# Fitting a nanobody to a hemerythrin-like protein

A lone phenylalanine is the only aromatic residue in a helical patch otherwise made of charged, small and aliphatic side chains. The patch belongs to our target, a hemerythrin-like domain-containing protein from Bacteroidota, and the binder is a 114-residue nanobody.

Target sequence: MNNPIHILLDEHAVLLKAVESSHMLQKVTDDTSYRNLLHDVILFFRNFTETYHHPKEEDFLYPLLRNRSENMNEKFIKEICDNHEDFKSLMADTENFYVSYNFKMLRSTFGAYLKLMKDHILRENTIVLSVAEQMLTQDELKSIAQHFKNLDEKNGEKEELIKNFKKISLQFA

Starting nanobody: DVQLQESGGGLVQAGGSLRLSCAASGSTDGIYMQGWWRQAPGKEREFVARINFNRKTKLADSVKGRFTISIDSAENTLALQMNRLKPEDTAVYYCFALAEDRYWGQGTQVTVSS

A model of the two together, with the target as the first chain:
């Protein structure tokens, strides 16, 4: 499937499944076990979103959608980009609490990350990708599909990230 | 669990000021972020202001320069100082806290008369 909207929907499905699996991790009460399992979970979310997913949206999709609909106005685009920056800040705080063994705040920041990520993806599926599917021309779709392909090939590790997350998610209680 | 109790709402003339407070109780030692959202009749709930555990703040563009968010030194008490109020600030104001879960207060009415 070379449709770029389906590529983004598939990546959203990966992220939503990762969020769902990570709720089981949040139920692990032993702090050392929680922290040990969380290490690779953090790496998955950070790398998948920052290397593969968000650049596709910010560099290629959002610029084409500006002013295509009342639902895709400048205020809304700023809000969804601000959400991406919020995730970076939350992840940085999560990593700081991970390093400092602050378990209470570690659980809180990662829990917040999961809830905000779910809300964000559902908004994008409902509004952003719906507008994209309705409004983008065939030429525009072909252009961003090529950019998406180039980005994934250049970085080369997306499928390994997904595989590793699935493996570690089997360890969640 | 975190329980949130707002106070300080009411009726005020345009140009006036109000100070909202939000007391947090229960398991408050894991709160990462606190803040305020508001909802005017017939509109979606909108962000007003937030303050993180490290005292970093963010305010909505519509209230920058007029509103100030702070945490009282007594702990577990969040404040929103609202100056130069406008009729469009009329809304129910909800306190929120974000920890492992998200918690909301019951809301307090602010009405700004012209």
């Amino acid at each position: 499937m070379n449709n770029p909207i389906h590529i983004l929907l598939d990546e959203h499905a990966v992220l939503l499944k990762a969020v769902e699996s990570s709720h089981m991790l949040q139920k692990v009460t032993d702090d050392t076990s929680y922290r040990n399992l969380l290490h690779d979970v953090i790496l998955f979310f950070r790398n998948f979103t920052e290397t593969y997913h968000h650049p596709k949206e910010e560099d290629f999709l959002y610029p084409l959608l500006r002013n295509r609909s009342e639902n895709m106005n400048e205020k809304f685009i700023k809000e969804i980009c601000d959400n991406h920056e919020d995730f970076k800040s939350l992840m940085a705080d999560t990593e700081n609490f991970y390093v400092s063994y602050n378990f209470k705040m570690l659980r809180s920041t990662f829990g917040a990350y999961l809830k905000l990520m779910k809300d964000h993806i559902l908004r994008e599926n409902t509004i952003v990708l719906s507008v994209a599917e309705q409004m983008l021309t065939q030429d525009e779709l072909k252009s961003i599909a090529q950019h998406f392909k180039n980005l994934d090939e250049k970085n080369g590790e997306k499928e390994e990230l997904i595989k590793n997350f699935k493996k570690i998610s089997l360890q969640f209680a | 669990d975190v329980q949130l109790q707002e106070s300080g709402g009411g009726l005020v003339q345009a140009g006036g000021s109000l100070r909202l407070s939000c007391a947090a109780s229960g398991s408050t030692d894991g709160i990462y972020m606190q803040g305020w959202w508001r909802q005017a009749p017939g509109k979606e709930r909108e962000f007003v202001a937030r303050i993180n555990f490290n005292r970093k703040t963010k305010l909505a563009d519509s209230v920058k320069g007029r509103f100030t968010i702070s945490i009282d030194s007594a702990e577990n008490t969040l404040a929103l100082q609202m100056n130069r109020l406008k009729p469009e600030d009329t809304a129910v104001y909800y306190c929120f806290a974000l920890a492992e879960d998200r918690y909301w207060g019951q809301g307090t009415q602010v009405t700004v008369s012209s």

All structures and binding effects here are computed, and none has been tested experimentally. Each design mutates the best sequence so far, called the reference. Residues are numbered sequentially along each chain, without an antibody numbering scheme, and mutations are always in the binder.

## 1. E100Q and D101W

Q: Do E100Q and D101W, in the CDR3 loop, make this nanobody a weaker binder?

A: Yes, it is predicted to be much weaker. In the reference, binder D101 forms a salt bridge with target K115, while binder E100 only grazes the surface. The variant loses both negative charges and has no reliable modeled pose. Losing the bridge is a plausible cause, though neither mutation is tested alone.

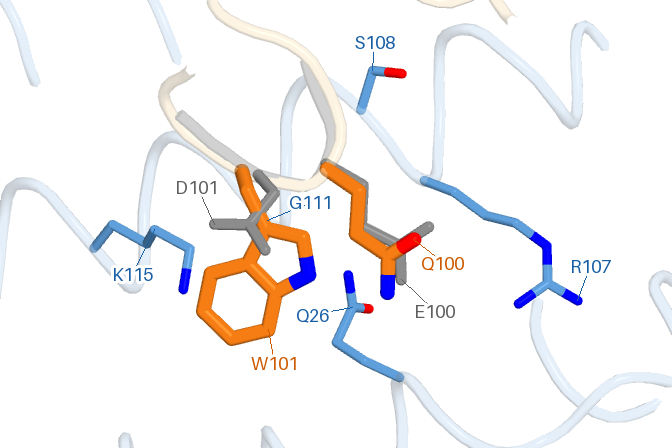
E100Q and D101W overlaid on the reference pose, with old side chains gray, new ones orange, and target Q26, R107, S108, G111 and K115 blue. Each close-up shows one of several predicted models, with close polar atoms joined by dashes; the text counts only contacts that most of the models share.

## 2. F53L and D101N

Q: If the binder carried F53L and D101N, would binding get stronger?

A: No, it is expected to weaken sharply. F53, in CDR2, rests against target D93, F97 and M105. Leucine gives up that aromatic face, and asparagine removes the charge that pairs with target K115. Either loss could explain why the model cannot place this variant.

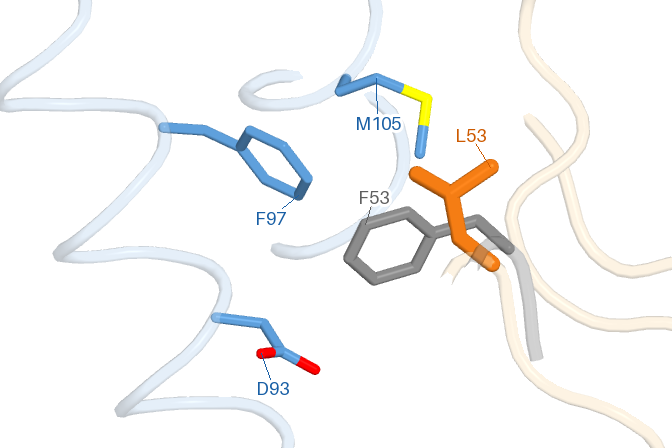
F53L overlaid on the reference pose beside target D93, F97 and M105.

## 3. D29Y and G30A

Q: Do D29Y and G30A, in CDR1, damage the interface?

A: Yes, predicted binding suffers. Binder D29 makes a salt bridge with target K104, and the backbone of binder G30 hydrogen-bonds to target S108. Tyrosine cannot replace the charge pairing, but with the variant's pose uncertain, that explanation is tentative.

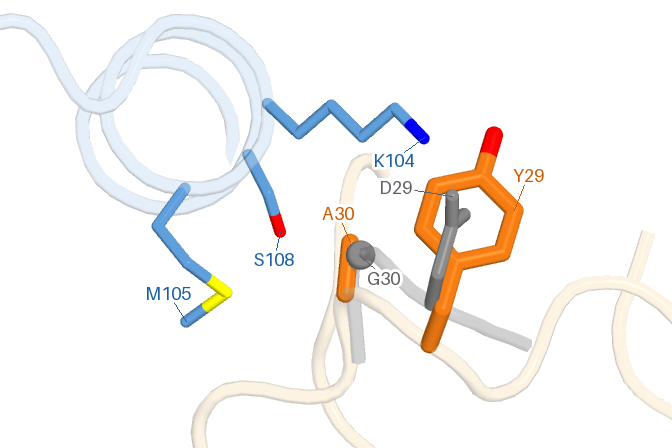
D29Y and G30A near target K104, M105 and S108.

## 4. Y32W and F53Y

Q: Is the variant with Y32W and F53Y likely to gain or lose affinity?

A: It is predicted to gain, and becomes the reference. In CDR1, W32 keeps the tyrosine's contacts with target L90, D93 and T109, including the hydrogen bond to D93, and trades M105 for S89. Binder Y53 stays on target F97 and M105 but leaves D93, which gains a hydrogen bond from binder N54. Tryptophan's broader ring, still able to donate a hydrogen bond, may suit this partly greasy, partly acidic spot, though either mutation could be responsible.

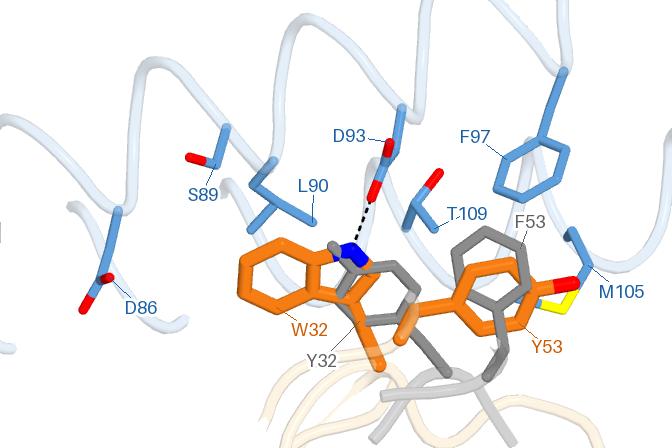
Y32W and F53Y among target D86, S89, L90, D93, F97, M105 and T109.

## 5. A99S

Q: If A99S went into CDR3, would the complex be more or less stable?

A: About equally stable in the model, so the reference stands. Alanine and serine both just brush target S108, G111 and A112, and the added hydroxyl finds no steady partner on the target.

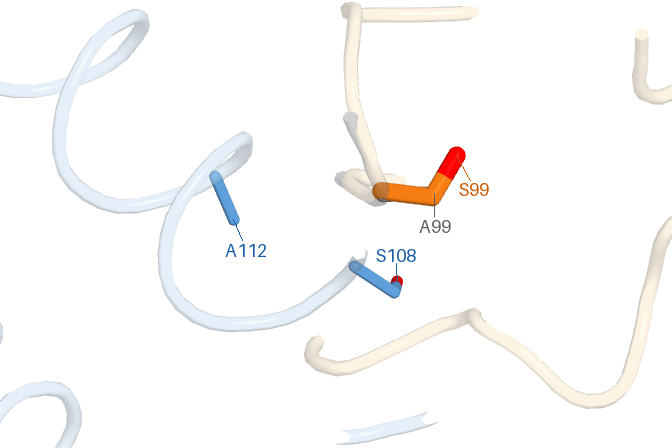
A99S beside target S108 and A112.

## 6. Y53W

Q: Does Y53W make the nanobody a weaker binder?

A: Yes, far weaker by prediction. The binder's tyrosine lies against target F97 and M105, whereas the tryptophan variant has no dependable pose. A larger aromatic ring is chemically reasonable beside those residues, and the contacts do not explain the loss.

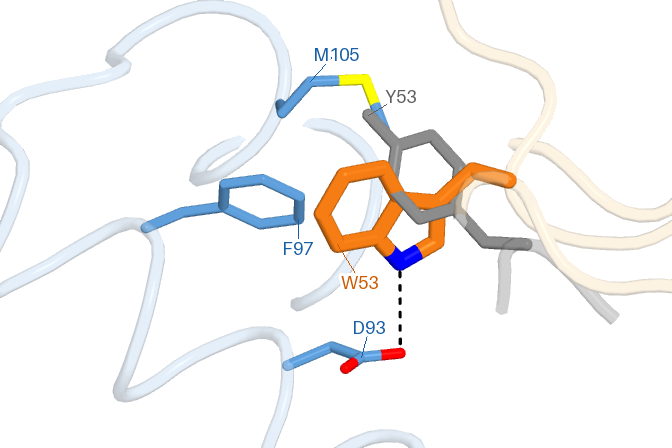
Y53W near target D93, F97 and M105.

## 7. R102K

Q: If CDR3 carried R102K, would binding get stronger?

A: Yes, modeled binding strengthens, and this becomes the reference. Lysine keeps arginine's salt bridge to target D119 and also settles against target K115. Its slimmer tip may fit more easily there while delivering the same charge.

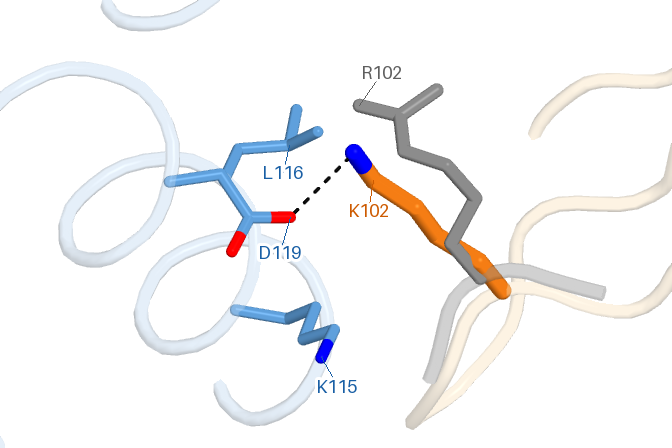
R102K beside target K115, L116 and D119.

## 8. I31L and L98N

Q: Can we tell whether I31L in CDR1 and L98N in CDR3 damage the interface?

A: Binding is predicted to suffer badly. Binder residue 31 skims target M105 either way. Binder L98, however, covers target A112 and L116, and asparagine makes no lasting contact. Target D93 also loses its hydrogen bonds to binder W32 and N54. The likelier culprit is the polar side chain facing a nonpolar patch.

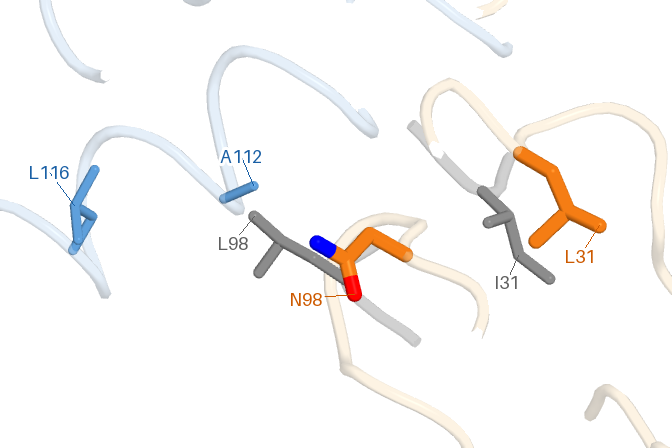
I31L and L98N, shown with target A112 and L116.

## 9. S27D and G30K

Q: Should we expect S27D and G30K, in CDR1, to raise or lower affinity?

A: Predicted affinity falls. Binder residue 27 has no steady contact before or after. Binder K30 keeps the backbone hydrogen bond to target S108 but lies against target K104, possibly bringing like charges too close. Elsewhere, binder Y53 shifts from target M105 toward D93, and binder N54 loses its hydrogen bond.

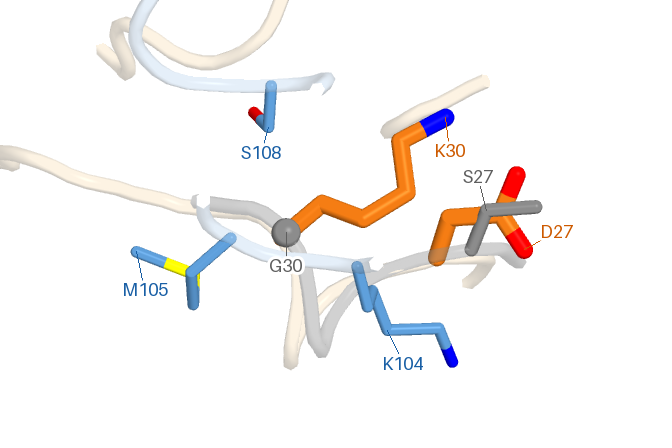
S27D and G30K, shown with target K104, M105 and S108.

## 10. D29N and W32R

Q: With D29N and W32R, would the complex be more or less stable?

A: Much less stable, the model predicts, and no clear pose emerges. Asparagine cannot form the salt bridge to target K104. Arginine could in principle pair with target D93, but it lacks the broad ring that covers target S89, L90 and T109. Both changes may hurt.

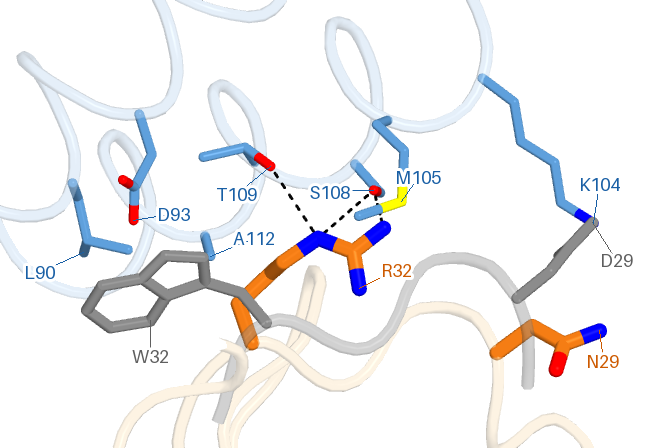
D29N and W32R with target L90, D93, K104, M105, S108, T109 and A112.

## 11. W32Y and N54K

Q: Do W32Y and N54K weaken the binder?

A: Yes, computed binding is weaker. The restored tyrosine resumes its original contacts, and K54, in CDR2, turns a hydrogen bond with target D93 into a salt bridge. Binder Y53 and E100 gain hydrogen bonds, but binder Y53, L98 and K102 lose their packing against target M105, L116 and K115, respectively. The added polar contacts apparently do not repay the lost fit.

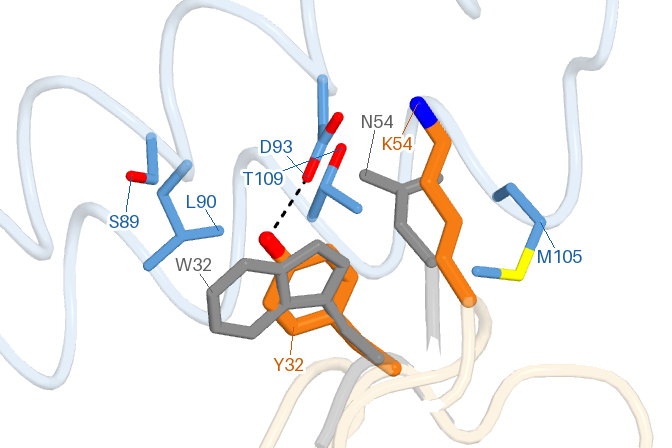
W32Y and N54K near target S89, L90, D93, M105 and T109.

## 12. G30A

Q: If the binder carried G30A alone, would binding get stronger?

A: No, it is predicted to stay about the same, and glycine is retained. Alanine preserves the backbone hydrogen bond to target S108 and adds contact with target K104. This tolerance points to D29Y as the problem in design 3, although the reference has since changed.

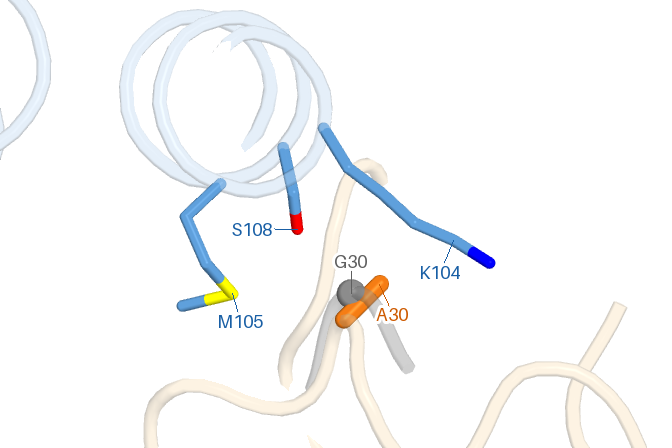
G30A beside target K104, M105 and S108.

## 13. Y53W and A99S

Q: Do Y53W and A99S together damage the interface?

A: No, predicted binding benefits, and both enter the reference. Binder W53 lies against target D93, F97 and M105 and hydrogen-bonds to D93, which loses its bond to binder N54. Binder S99 still only grazes the target, and its neighbor E100 loses a backbone hydrogen bond to target S108.

Separately, Y53W is strongly unfavorable and A99S neutral, but those designs lack R102K. The tryptophan's value therefore seems to depend on S99, K102 or both, for reasons the contacts do not reveal.

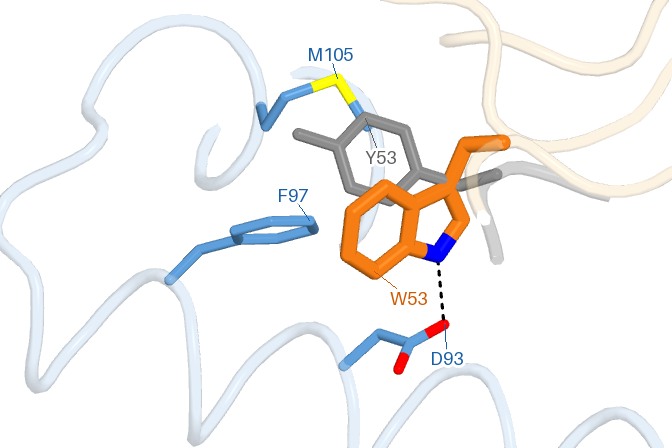
Y53W with target D93, F97 and M105.

## 14. W32K

Q: Is the W32K variant likely to gain or lose affinity?

A: It is predicted to lose a great deal. Binder W32 spreads over target S89, L90 and T109 while hydrogen-bonding to D93, and the lysine variant cannot be placed reliably. As arginine also suggests, a positive charge near target D93 seems a poor substitute for an aromatic ring.

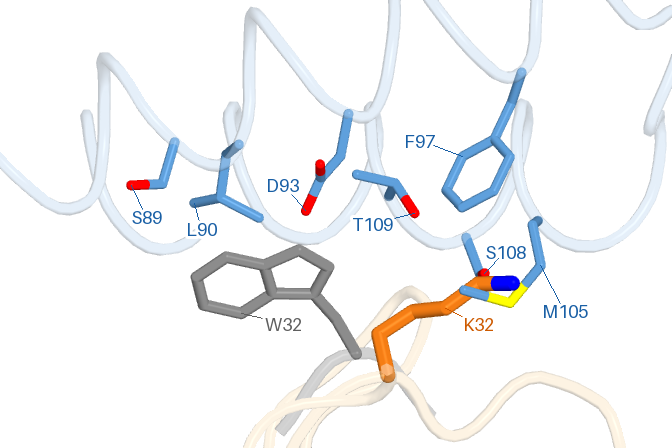
W32K overlaid on the reference pose among target S89, L90, D93, F97, M105, S108 and T109.

## 15. S27N and R50L

Q: If S27N and R50L went in, would the complex be more or less stable?

A: Far less stable by prediction, with no settled pose. Binder S27 only brushes target K104, whereas R50, in CDR2, forms a salt bridge with target D86. Leucine cannot make that pairing, which is probably the larger loss.

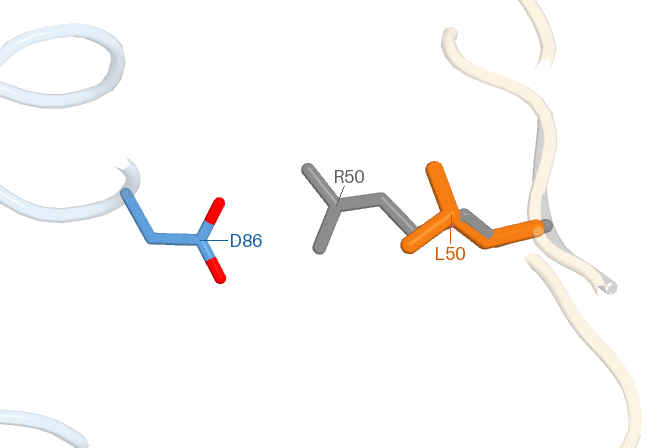
R50L overlaid on the reference pose beside target D86.

## 16. S27M and D101Y

Q: Do S27M and D101Y make for a weaker binder?

A: Yes, weaker in the model. Neither new side chain holds a steady contact. The salt bridge to target K115 disappears, as does the one between binder D29 and target K104. A new backbone hydrogen bond from binder T28 to K104 and packing of binder E100 on target G111 apparently fail to compensate.

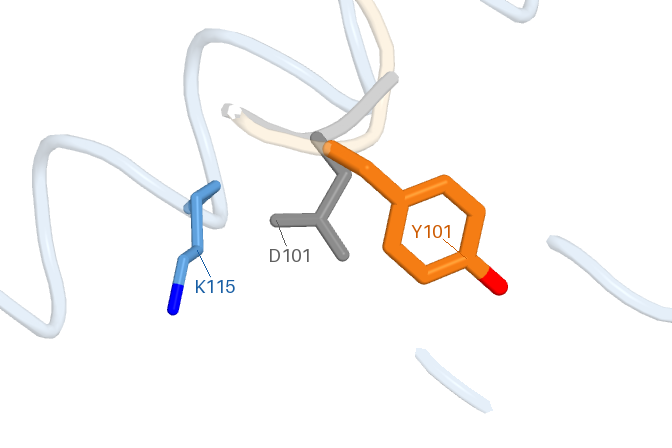
D101Y near target K115.

## 17. G30W and K102D

Q: Would binding get stronger with G30W and K102D?

A: No, it is expected to weaken greatly, and the pose becomes uncertain. K102D replaces the partner of target D119 with a like charge, while G30W adds considerable bulk where the binder's backbone meets target S108. Repulsion, crowding or both could be at work.

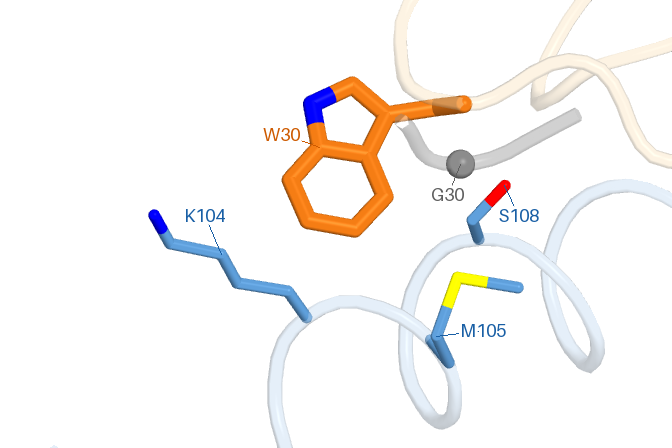
G30W near target K104, M105 and S108.

## What this target wants

The best is design 13, which carries Y32W, F53W, A99S and R102K relative to the start. It is predicted to bind far better than the starting nanobody, with a confidently modeled interface.

Final nanobody: DVQLQESGGGLVQAGGSLRLSCAASGSTDGIWMQGWWRQAPGKEREFVARINWNRKTKLADSVKGRFTISIDSAENTLALQMNRLKPEDTAVYYCFALSEDKYWGQGTQVTVSS

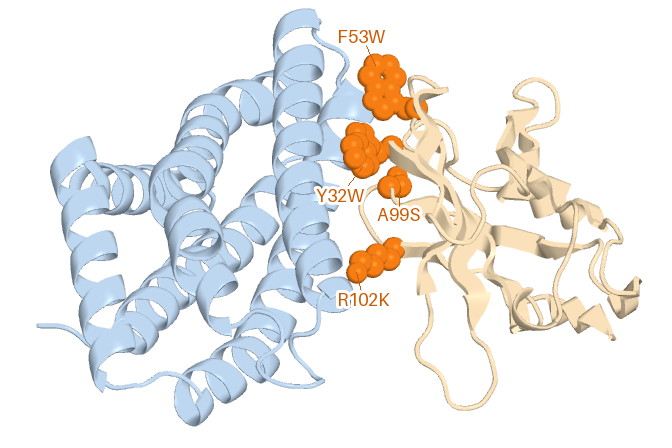
The final complex, with the target pale blue, the binder pale orange and the side chains that differ from the start as orange spheres.

The predictions favor aromatic side chains at binder positions 32 and 53, covering target L90, F97, M105 and T109 and donating hydrogen bonds to D93. Tryptophan serves at both, though at 53 it is favored only in the design that also has S99 and K102. Binder position 98 appears to want a nonpolar side chain against target A112, and position 30 a small one, glycine or alanine, where the backbone meets target S108.

Around this core, the models favor complementary charges. Binder D29 and D101 pair with target K104 and K115, and binder R50 and K102 with target D86 and D119, with lysine preferred over arginine at 102. Binder K58 and framework residue E46 also bridge to target D82 and K75, although no mutation tests them.

The predictions argue against removing or reversing the tested charge pairs, placing a positive side chain at 32, making 98 polar, or putting a large residue at 30. Much of that evidence comes from paired mutations, so the blame on any one position is often an inference.